# Refining a minibinder against coatomer subunit zeta, one edit at a time

The target is coatomer subunit zeta from a fungus of the Basidiomycota, a component of the COPI coat that shapes transport vesicles. The binder is a small protein of 76 residues. Each round makes one or two edits to the running best, the strongest design so far, and an edit is carried forward only if the result is predicted to be better. Every structure here is a computer model, and every effect is judged from how a model rates the interface, not from an experiment.

Target sequence: MNLSLYTVTAFLILDTDGHRVLAKYYHPASHPQGESKKLLALKEQRAFEKGLWQKTKKAGGDIILYDSNLAVYKHSLDLIFYVIGDPSENELMLNSALVAFSDALHLLLRNQVEKRGVLENLDLVLLCLDETIDDGIIIETDSTTIASRIGVFVFMYRDD

Starting binder sequence: GLPAGEPRTSALVRLDGRVQFTVDSEQPPDEVALQIARAEALGRYRSADVELVPVSDEEWEIYVDGRLRRRVRILR

This is the structural model for those sequences.
């Protein structure tokens, strides 16, 4: 029986010019009473993101090692989605989380998955992300399940 | 004038004193905070009953089902 958890260091959405749309950095081993001074250092995050983008900006790639991080990524219109993990992490699980998130988001936004759609529906994007990855742990890789859990919210809350 | 490019500021979102994520948005901070509050209420509490109460220009309290559950701070 495998008791390991599949962990994620960061989830990113960049535009195709390399500018941040959304960045969520997880530190499950680092705890909240302490400050993670790296998490407050926006300049370090932006440098990492720029370098990562420079290595991944051509469409057609899906995985690289960069700056001691394993990065799986996926282009979608004017966006690039990234799931970042430790180099020892299971790349198939990182990719499964990325695909589950992307497919669920496409269902929720009726395929309007571009920069404007993401920023206008940030609540759905955050819900989708948190149903896929909770505090840096991959908790669901079935996109239909992710979308279904969130769809109850849309039915009950945003519409009559 | 200044060169066109990336946004001059970004919203750095803190929940309960921890940096949670950043979003580079042209939307007003109160709109961003509201979207965060909605996601938090449904994701953690399975509730559509959310109220966002400003504490300062940069900080809001998130009430879910009438109870204070979270604080969000958006730094620019």
């Amino acid at each position: 029986m495998n008791l390991s958890l599949y962990t994620v260091t960061a989830f990113l959405i960049l535009d195709t010019d390399g500018h941040r749309v959304l960045a969520k950095y997880y530190h499950p081993a680092s705890h909240p009473q302490g400050e993670s001074k790296k998490l407050l250092a926006l300049k370090e995050q932006r440098a990492f993101e720029k370098g990562l983008w420079q290595k991944t900006k051509k469409a057609g790639g899906d995985i690289i090692l960069y700056d001691s991080n394993l990065a799986v990524y996926k282009h979608s219109l004017d966006l690039i989605f990234y799931v970042i993990g430790d180099p020892s992490e299971n790349e198939l699980m990182l990719n499964s989380a990325l695909v589950a998130f992307s497919d669920a988001l496409h269902l929720l936004l009726r395929n309007q998955v571009e920069k404007r759609g993401v920023l206008e529906n940030l609540d759905l994007v955050l819900l989708c992300l948190d149903e896929t990855i909770d505090d840096g742990i991959i908790i669901e890789t079935d996109s239909t399940t992710i979308a279904s859990r969130i769809g109850v919210f849309v039915f009950m809350y945003r519409d009559d | 004038g200044l060169p066109a490019g990336e946004p001059r500021t970004s919203a750095l979102v803190r929940l309960d004193g921890r940096v949670q994520f950043t979003v580079d948005s042209e939307q007003p901070p109160d709109e961003v905070a509201l979207q965060i509050a909605r996601a938090e209420a449904l994701g953690r509490y399975r509730s559509a009953d959310v109220e966002l109460v400003p504490v300062s220009d940069e900080e809001w309290e998130i009430y879910v089902d009438g109870r204070l559950r979270r604080r969000v701070r958006i730094l620019r």

The starting design meets the target through a strand and a helix. On the strand, the binder's Thr22 pairs backbone to backbone with the target's Ala23, and Asp24 does the same with Val21 while its side chain forms a salt bridge with the target's Arg46. The binder's Phe21 packs against the target's Leu22, Lys24 and Leu126. On the helix, Gln35 hydrogen-bonds to the backbone of the target's Glu120, while Ala39 and Leu42 lie over a greasy patch that includes Leu127 and Phe153. The target surface is therefore mixed: nonpolar ground edged with both positive and negative charges.

## Round 1: glutamate in place of Arg14

The edit is predicted to be helpful, and Glu14 joins the running best. Position 14 is on the binder's first strand, and neither the old arginine nor the new glutamate makes a steady contact with the target in the models. The edit reverses a charge, but the contacts do not show why that helps.

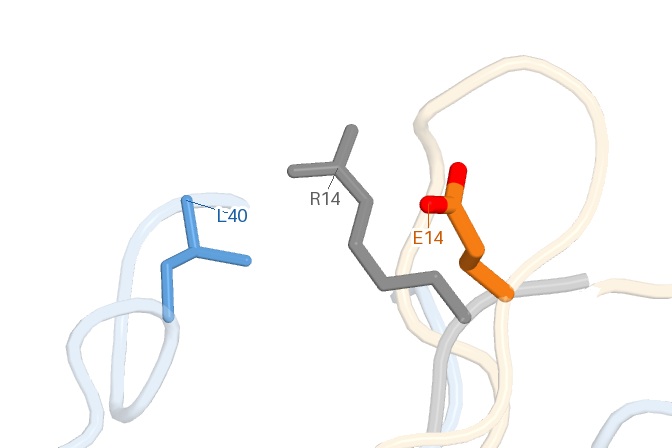
Glutamate in place of the binder's Arg14, with the old side chain in gray, the new one in orange and the target's Leu40 in blue. Dashes in these pictures mark polar contacts in a single prediction; a bond that most other predictions lack is treated as absent in the text.

## Round 2: leucine in place of Arg38

This edit is predicted to be harmful, so Arg38 stays. In the running best, this helix residue packs against the target's Tyr157 and hydrogen-bonds to it. Leucine keeps the packing but loses the hydrogen bond, which its nonpolar side chain cannot make. That loss is a likely reason for the decline.

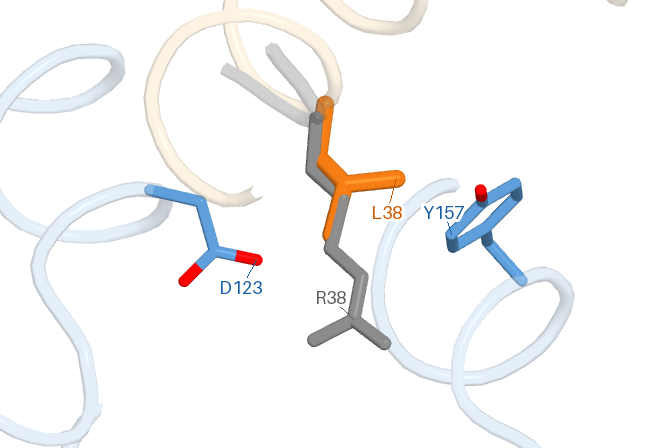
Leucine in place of the binder's Arg38, shown with the target's Asp123 and Tyr157.

## Round 3: aspartate in place of Gly43

The modelled interface neither improves nor deteriorates, and the running best keeps Gly43. The glycine, in the loop after the helix, only grazes the target's Leu127. Aspartate packs against that leucine but brings its negative charge near the target's Asp130 and Glu131. Repulsion between like charges may offset the added contact. Elsewhere in this model, the binder's Glu14 forms a salt bridge with the target's Lys38.

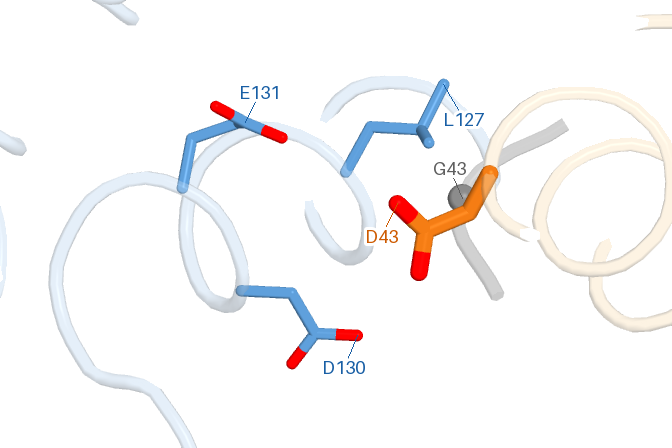
Aspartate in place of the binder's Gly43, shown with the target's Leu127, Asp130 and Glu131.

## Round 4: leucine in place of Gln35, lysine in place of Arg46

Together these edits are predicted to be harmless, with no gain to carry forward. On the helix, Gln35 hydrogen-bonds to the backbone of the target's Glu120 and packs on Leu122. Leucine gives up the hydrogen bond but packs on both Leu122 and Asp123. In the loop, lysine keeps the positive charge of Arg46 and its packing on the target's Phe153. The two changes may each be tolerated, or one may mask the other; the pair cannot tell us which.

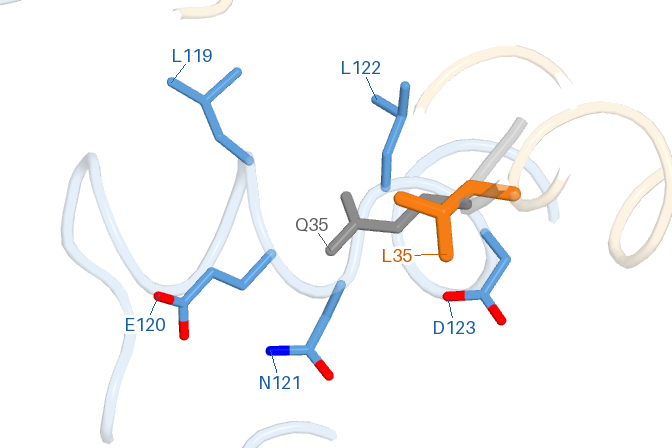
Leucine in place of the binder's Gln35, shown with the target's Leu119, Glu120, Asn121, Leu122 and Asp123.

## Round 5: arginine in place of Val32

Here the modelled interface deteriorates badly, and Val32 is kept. The valine sits on the helix and makes only light contact with the target's Leu122. With arginine, the model no longer places the binder with any confidence, so there are no new contacts to read. A long, charged side chain is probably a poor match for a spot beside a nonpolar leucine.

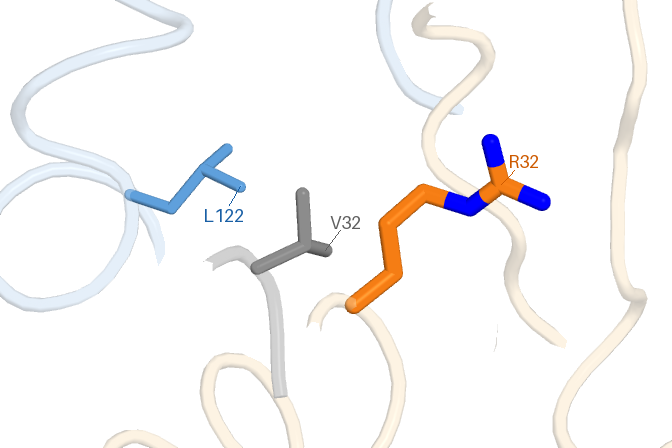
Arginine in place of the binder's Val32, shown with the target's Leu122.

## Round 6: phenylalanine in place of Arg46

Phenylalanine is predicted to be very harmful here, and Arg46 remains. The arginine packs against the target's Phe153 from its loop. One might expect an aromatic ring to suit that neighbor, yet the model finds no reliable placement for the edited binder. Without one, the contacts cannot explain the drop.

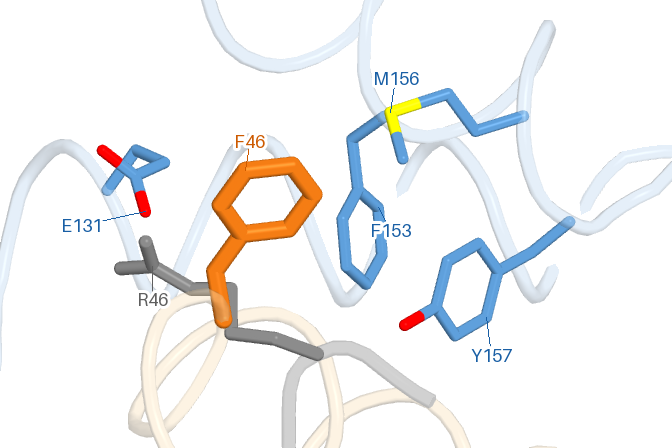
Phenylalanine in place of the binder's Arg46, shown with the target's Glu131, Phe153, Met156 and Tyr157.

## Round 7: glutamine in place of Arg38

Position 38 returns with a polar replacement, and again the prediction is harmful; the running best is unchanged. Glutamine loses both the packing and the hydrogen bond to the target's Tyr157, and now only brushes Asp123. It is polar like arginine, but shorter and uncharged. Leucine and glutamine share one loss, the hydrogen bond to Tyr157, which plausibly contributes to both declines.

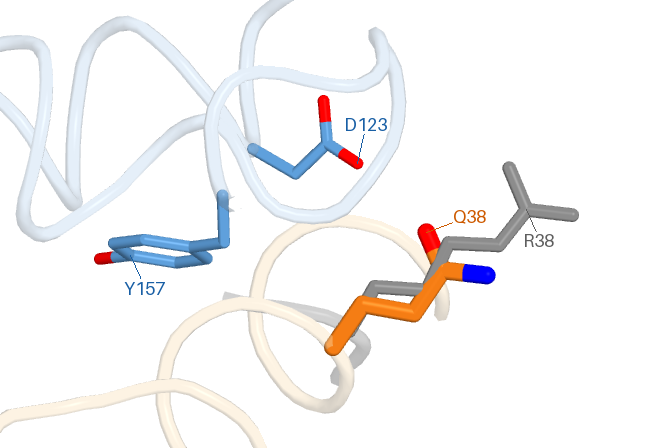
Glutamine in place of the binder's Arg38, shown with the target's Asp123 and Tyr157.

## Round 8: isoleucine in place of Arg46

The effect is predicted to be neutral, so Arg46 stays in the running best. Isoleucine trades packing on the target's Phe153 for packing on Met156, one nonpolar neighbor for another, which may be why little changes. A nonpolar side chain is therefore not ruled out at this position, even though phenylalanine fares very poorly.

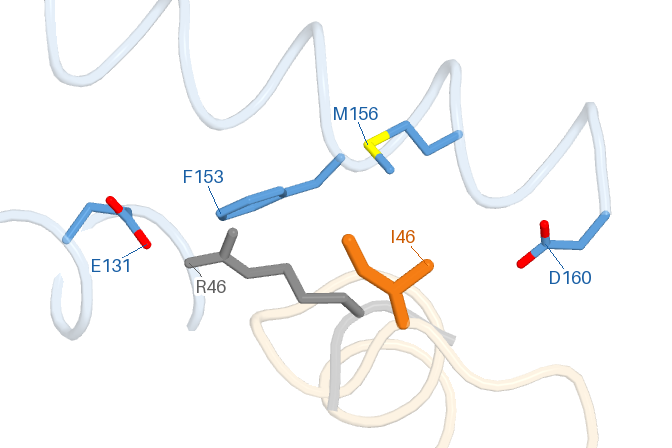
Isoleucine in place of the binder's Arg46, shown with the target's Glu131, Phe153, Met156 and Asp160.

## Round 9: valine in place of Ala39

Valine is predicted to be harmful, and the running best retains Ala39. The alanine packs on the target's Asp123 and Leu126 from the middle of the helix. Valine keeps both contacts and adds Leu127, while the neighboring Arg38 gains a salt bridge with Asp123. On paper that looks like an improvement, so the contacts do not explain the decline.

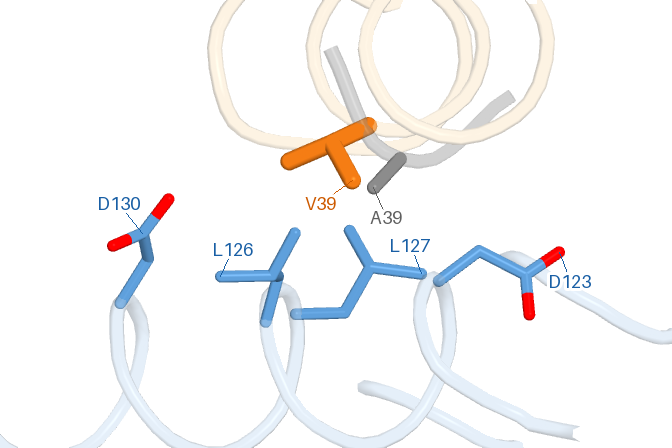
Valine in place of the binder's Ala39, shown with the target's Asp123, Leu126, Leu127 and Asp130.

## Round 10: glutamate in place of Gln20

The modelled interface holds steady, and Gln20 is kept. Both side chains touch the target's Lys24 only lightly from the binder's second strand. Glutamate carries the opposite charge to that lysine, but no salt bridge forms between them, which may be why the edit brings no gain.

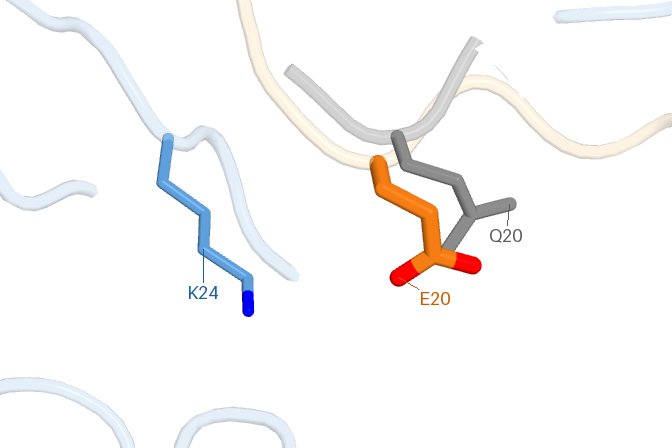
Glutamate in place of the binder's Gln20, shown with the target's Lys24.

## Round 11: aspartate in place of Thr22

This edit is predicted to be harmful, leaving Thr22 in place. The threonine hydrogen-bonds to the target's Arg20, and its backbone pairs with Ala23. Aspartate preserves the backbone pairing and forms a salt bridge with Arg20, a sensible match of charges. Meanwhile, the binder's Gln35 loses its hydrogen bond to the backbone of the target's Glu120. Whether that loss matters is unclear, but the new salt bridge is evidently not enough to make a better design.

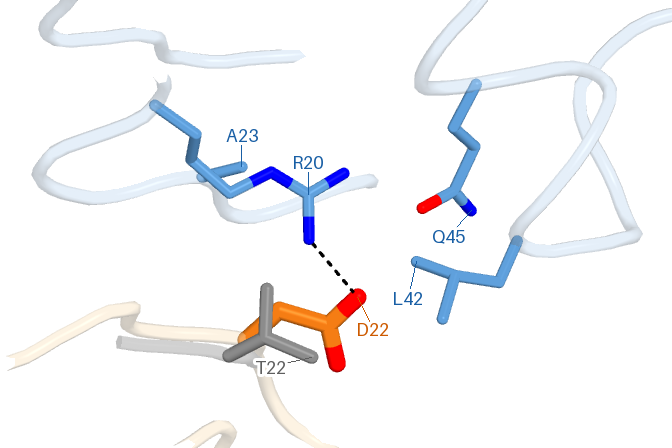
Aspartate in place of the binder's Thr22, shown with the target's Arg20, Ala23, Leu42 and Gln45.

## Round 12: threonine in place of Ser10

The modelled interface improves, and Thr10 joins Glu14 in the running best. Ser10, on the first strand, makes only slight contact with the target's Arg46 in the preceding model; Thr10 hydrogen-bonds to it. Both side chains carry a hydroxyl group, so the extra bulk of threonine may help to settle this contact.

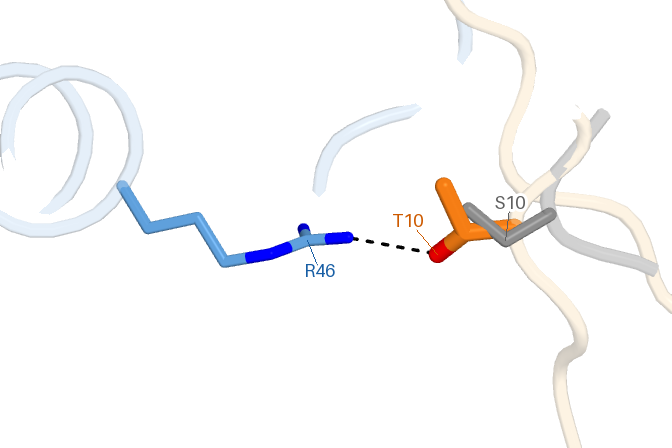
Threonine in place of the binder's Ser10, shown with the target's Arg46.

## Round 13: arginine in place of Gln20, isoleucine in place of Gln27

The pair is predicted to be very harmful, and neither edit is kept. Arg20 hydrogen-bonds to the backbone of the target's Leu40, and its own backbone pairs with Tyr25. In the loop, Ile27 packs on the target's Leu119, which Gln27 only grazed. Against these gains, the binder's Arg8 loses its salt bridge with the target's Asp15, a possible part of the cost. The blame cannot be divided between the two edits.

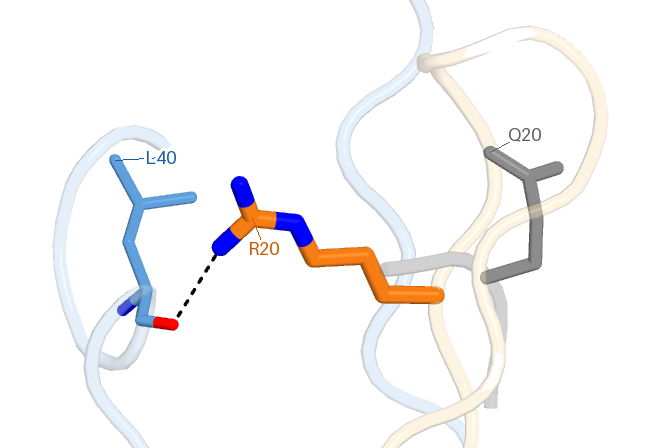
Arginine in place of the binder's Gln20, shown with the target's Leu40.

## Round 14: histidine in place of Gln27

Tested alone at position 27, histidine is predicted to be harmful, and Gln27 stays. It packs on the target's Leu119 more firmly than glutamine does, yet Arg8 again loses its salt bridge with Asp15. Losing that pairing of opposite charges may outweigh the local gain.

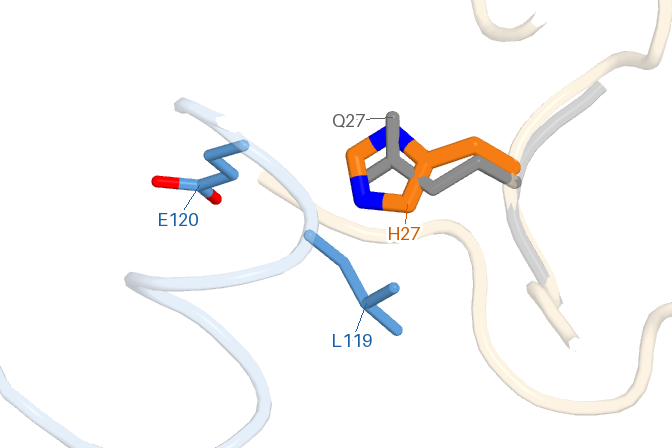
Histidine in place of the binder's Gln27, shown with the target's Leu119 and Glu120.

## Round 15: tyrosine in place of Phe21, arginine in place of Ala39

Together these edits are predicted to be helpful, and both enter the running best. Tyr21 keeps the packing of Phe21 on the target's Lys24 and Leu126. Arg39 still packs on Asp123, Leu126 and Leu127, and adds both packing and a salt bridge with Asp130. That pairing of opposite charges may contribute, but this round cannot separate the two edits.

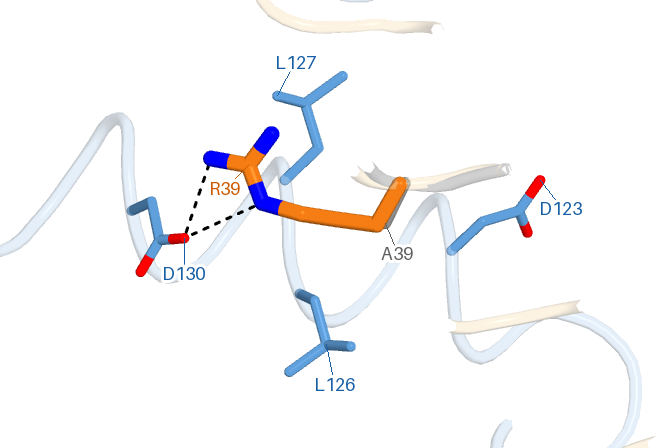
Arginine in place of the binder's Ala39, shown with the target's Asp123, Leu126, Leu127 and Asp130.

## Round 16: arginine in place of Ala48

The prediction is harmful, so Ala48 remains. The alanine makes no steady contact from its loop, whereas Arg48 packs on the target's Tyr157 and hydrogen-bonds to the backbone of Val154. Other contacts disappear: Thr22 loses its hydrogen bond to the target's Arg20, and Glu26 its salt bridge with Lys115. These losses may cost more than the new contacts return.

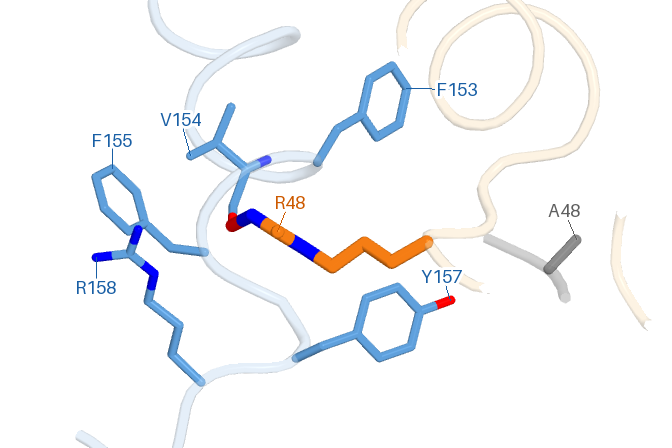
Arginine in place of the binder's Ala48, with the old binder laid onto the new pose and the target's Phe153, Val154, Phe155, Tyr157 and Arg158 shown.

## Round 17: phenylalanine in place of Tyr21

Restoring phenylalanine while keeping Arg39 is predicted to be very harmful, and Tyr21 stays. Phe21 packs on the target's Lys24 and Leu126 as tyrosine does, and also on Leu22. What it lacks is tyrosine's polar hydroxyl group, which may matter here, although the model shows no hydrogen bond from it. Arg39 also loses its packing on Asp130. Tyrosine is thus clearly preferred when Arg39 is present.

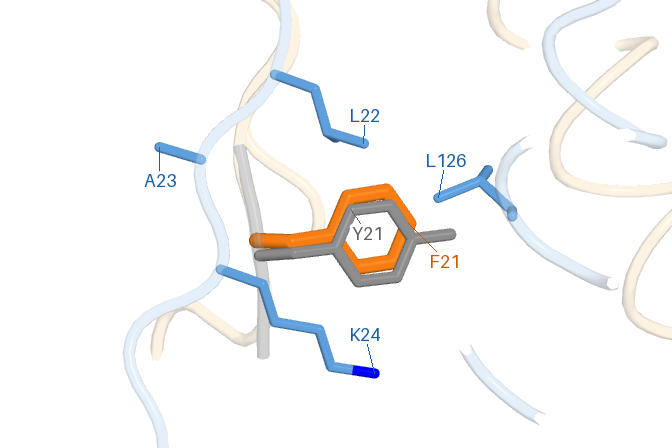
Phenylalanine in place of the binder's Tyr21, shown with the target's Leu22, Ala23, Lys24 and Leu126.

## The overall best design

The overall best is the design from round 15, carrying Thr10, Glu14, Tyr21 and Arg39. It is predicted to be far better than the starting design, with a confidently modelled interface. Whether it binds in reality is unknown.

Final binder sequence: GLPAGEPRTTALVELDGRVQYTVDSEQPPDEVALQIARREALGRYRSADVELVPVSDEEWEIYVDGRLRRRVRILR

In its model, Glu14 forms a salt bridge with the target's Lys38, Thr10 hydrogen-bonds to Arg46, and Arg39 forms a salt bridge with Asp130. The backbone pairing of Thr22 and Asp24 with the target's edge strand remains.

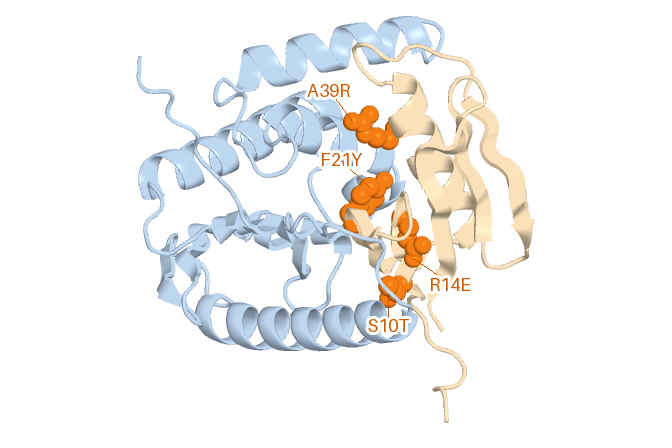
The whole final complex, with the target in pale blue, the binder in pale orange and the side chains that differ from the start as orange spheres.

## What this target wants from a binder

The predictions favor a strand that pairs with the target around Val21 and Ala23, and a helix that covers Leu122, Leu126 and Leu127. On the strands, they favor threonine at position 10, facing the target's Arg46, and glutamate at 14, which can reach Lys38. Threonine at 22 is preferred to aspartate, despite the latter's salt bridge. Tyrosine at 21 is strongly preferred to phenylalanine alongside Arg39; its value without Arg39 is untested.

On the helix, position 38 favors arginine over leucine or glutamine. Position 39 accepts arginine near the target's Asp130 when Tyr21 is present, while valine fared worse than alanine in the earlier background. Position 32 should stay small and nonpolar rather than become arginine.

In the loops, position 46 tolerates isoleucine, and apparently lysine, but not phenylalanine. Histidine at 27 and arginine at 48 are best avoided, and aspartate at 43 offers no gain. The broader lesson is to match charges at the rim without disturbing contacts elsewhere: a new local contact, even a salt bridge, does not guarantee a better predicted interface.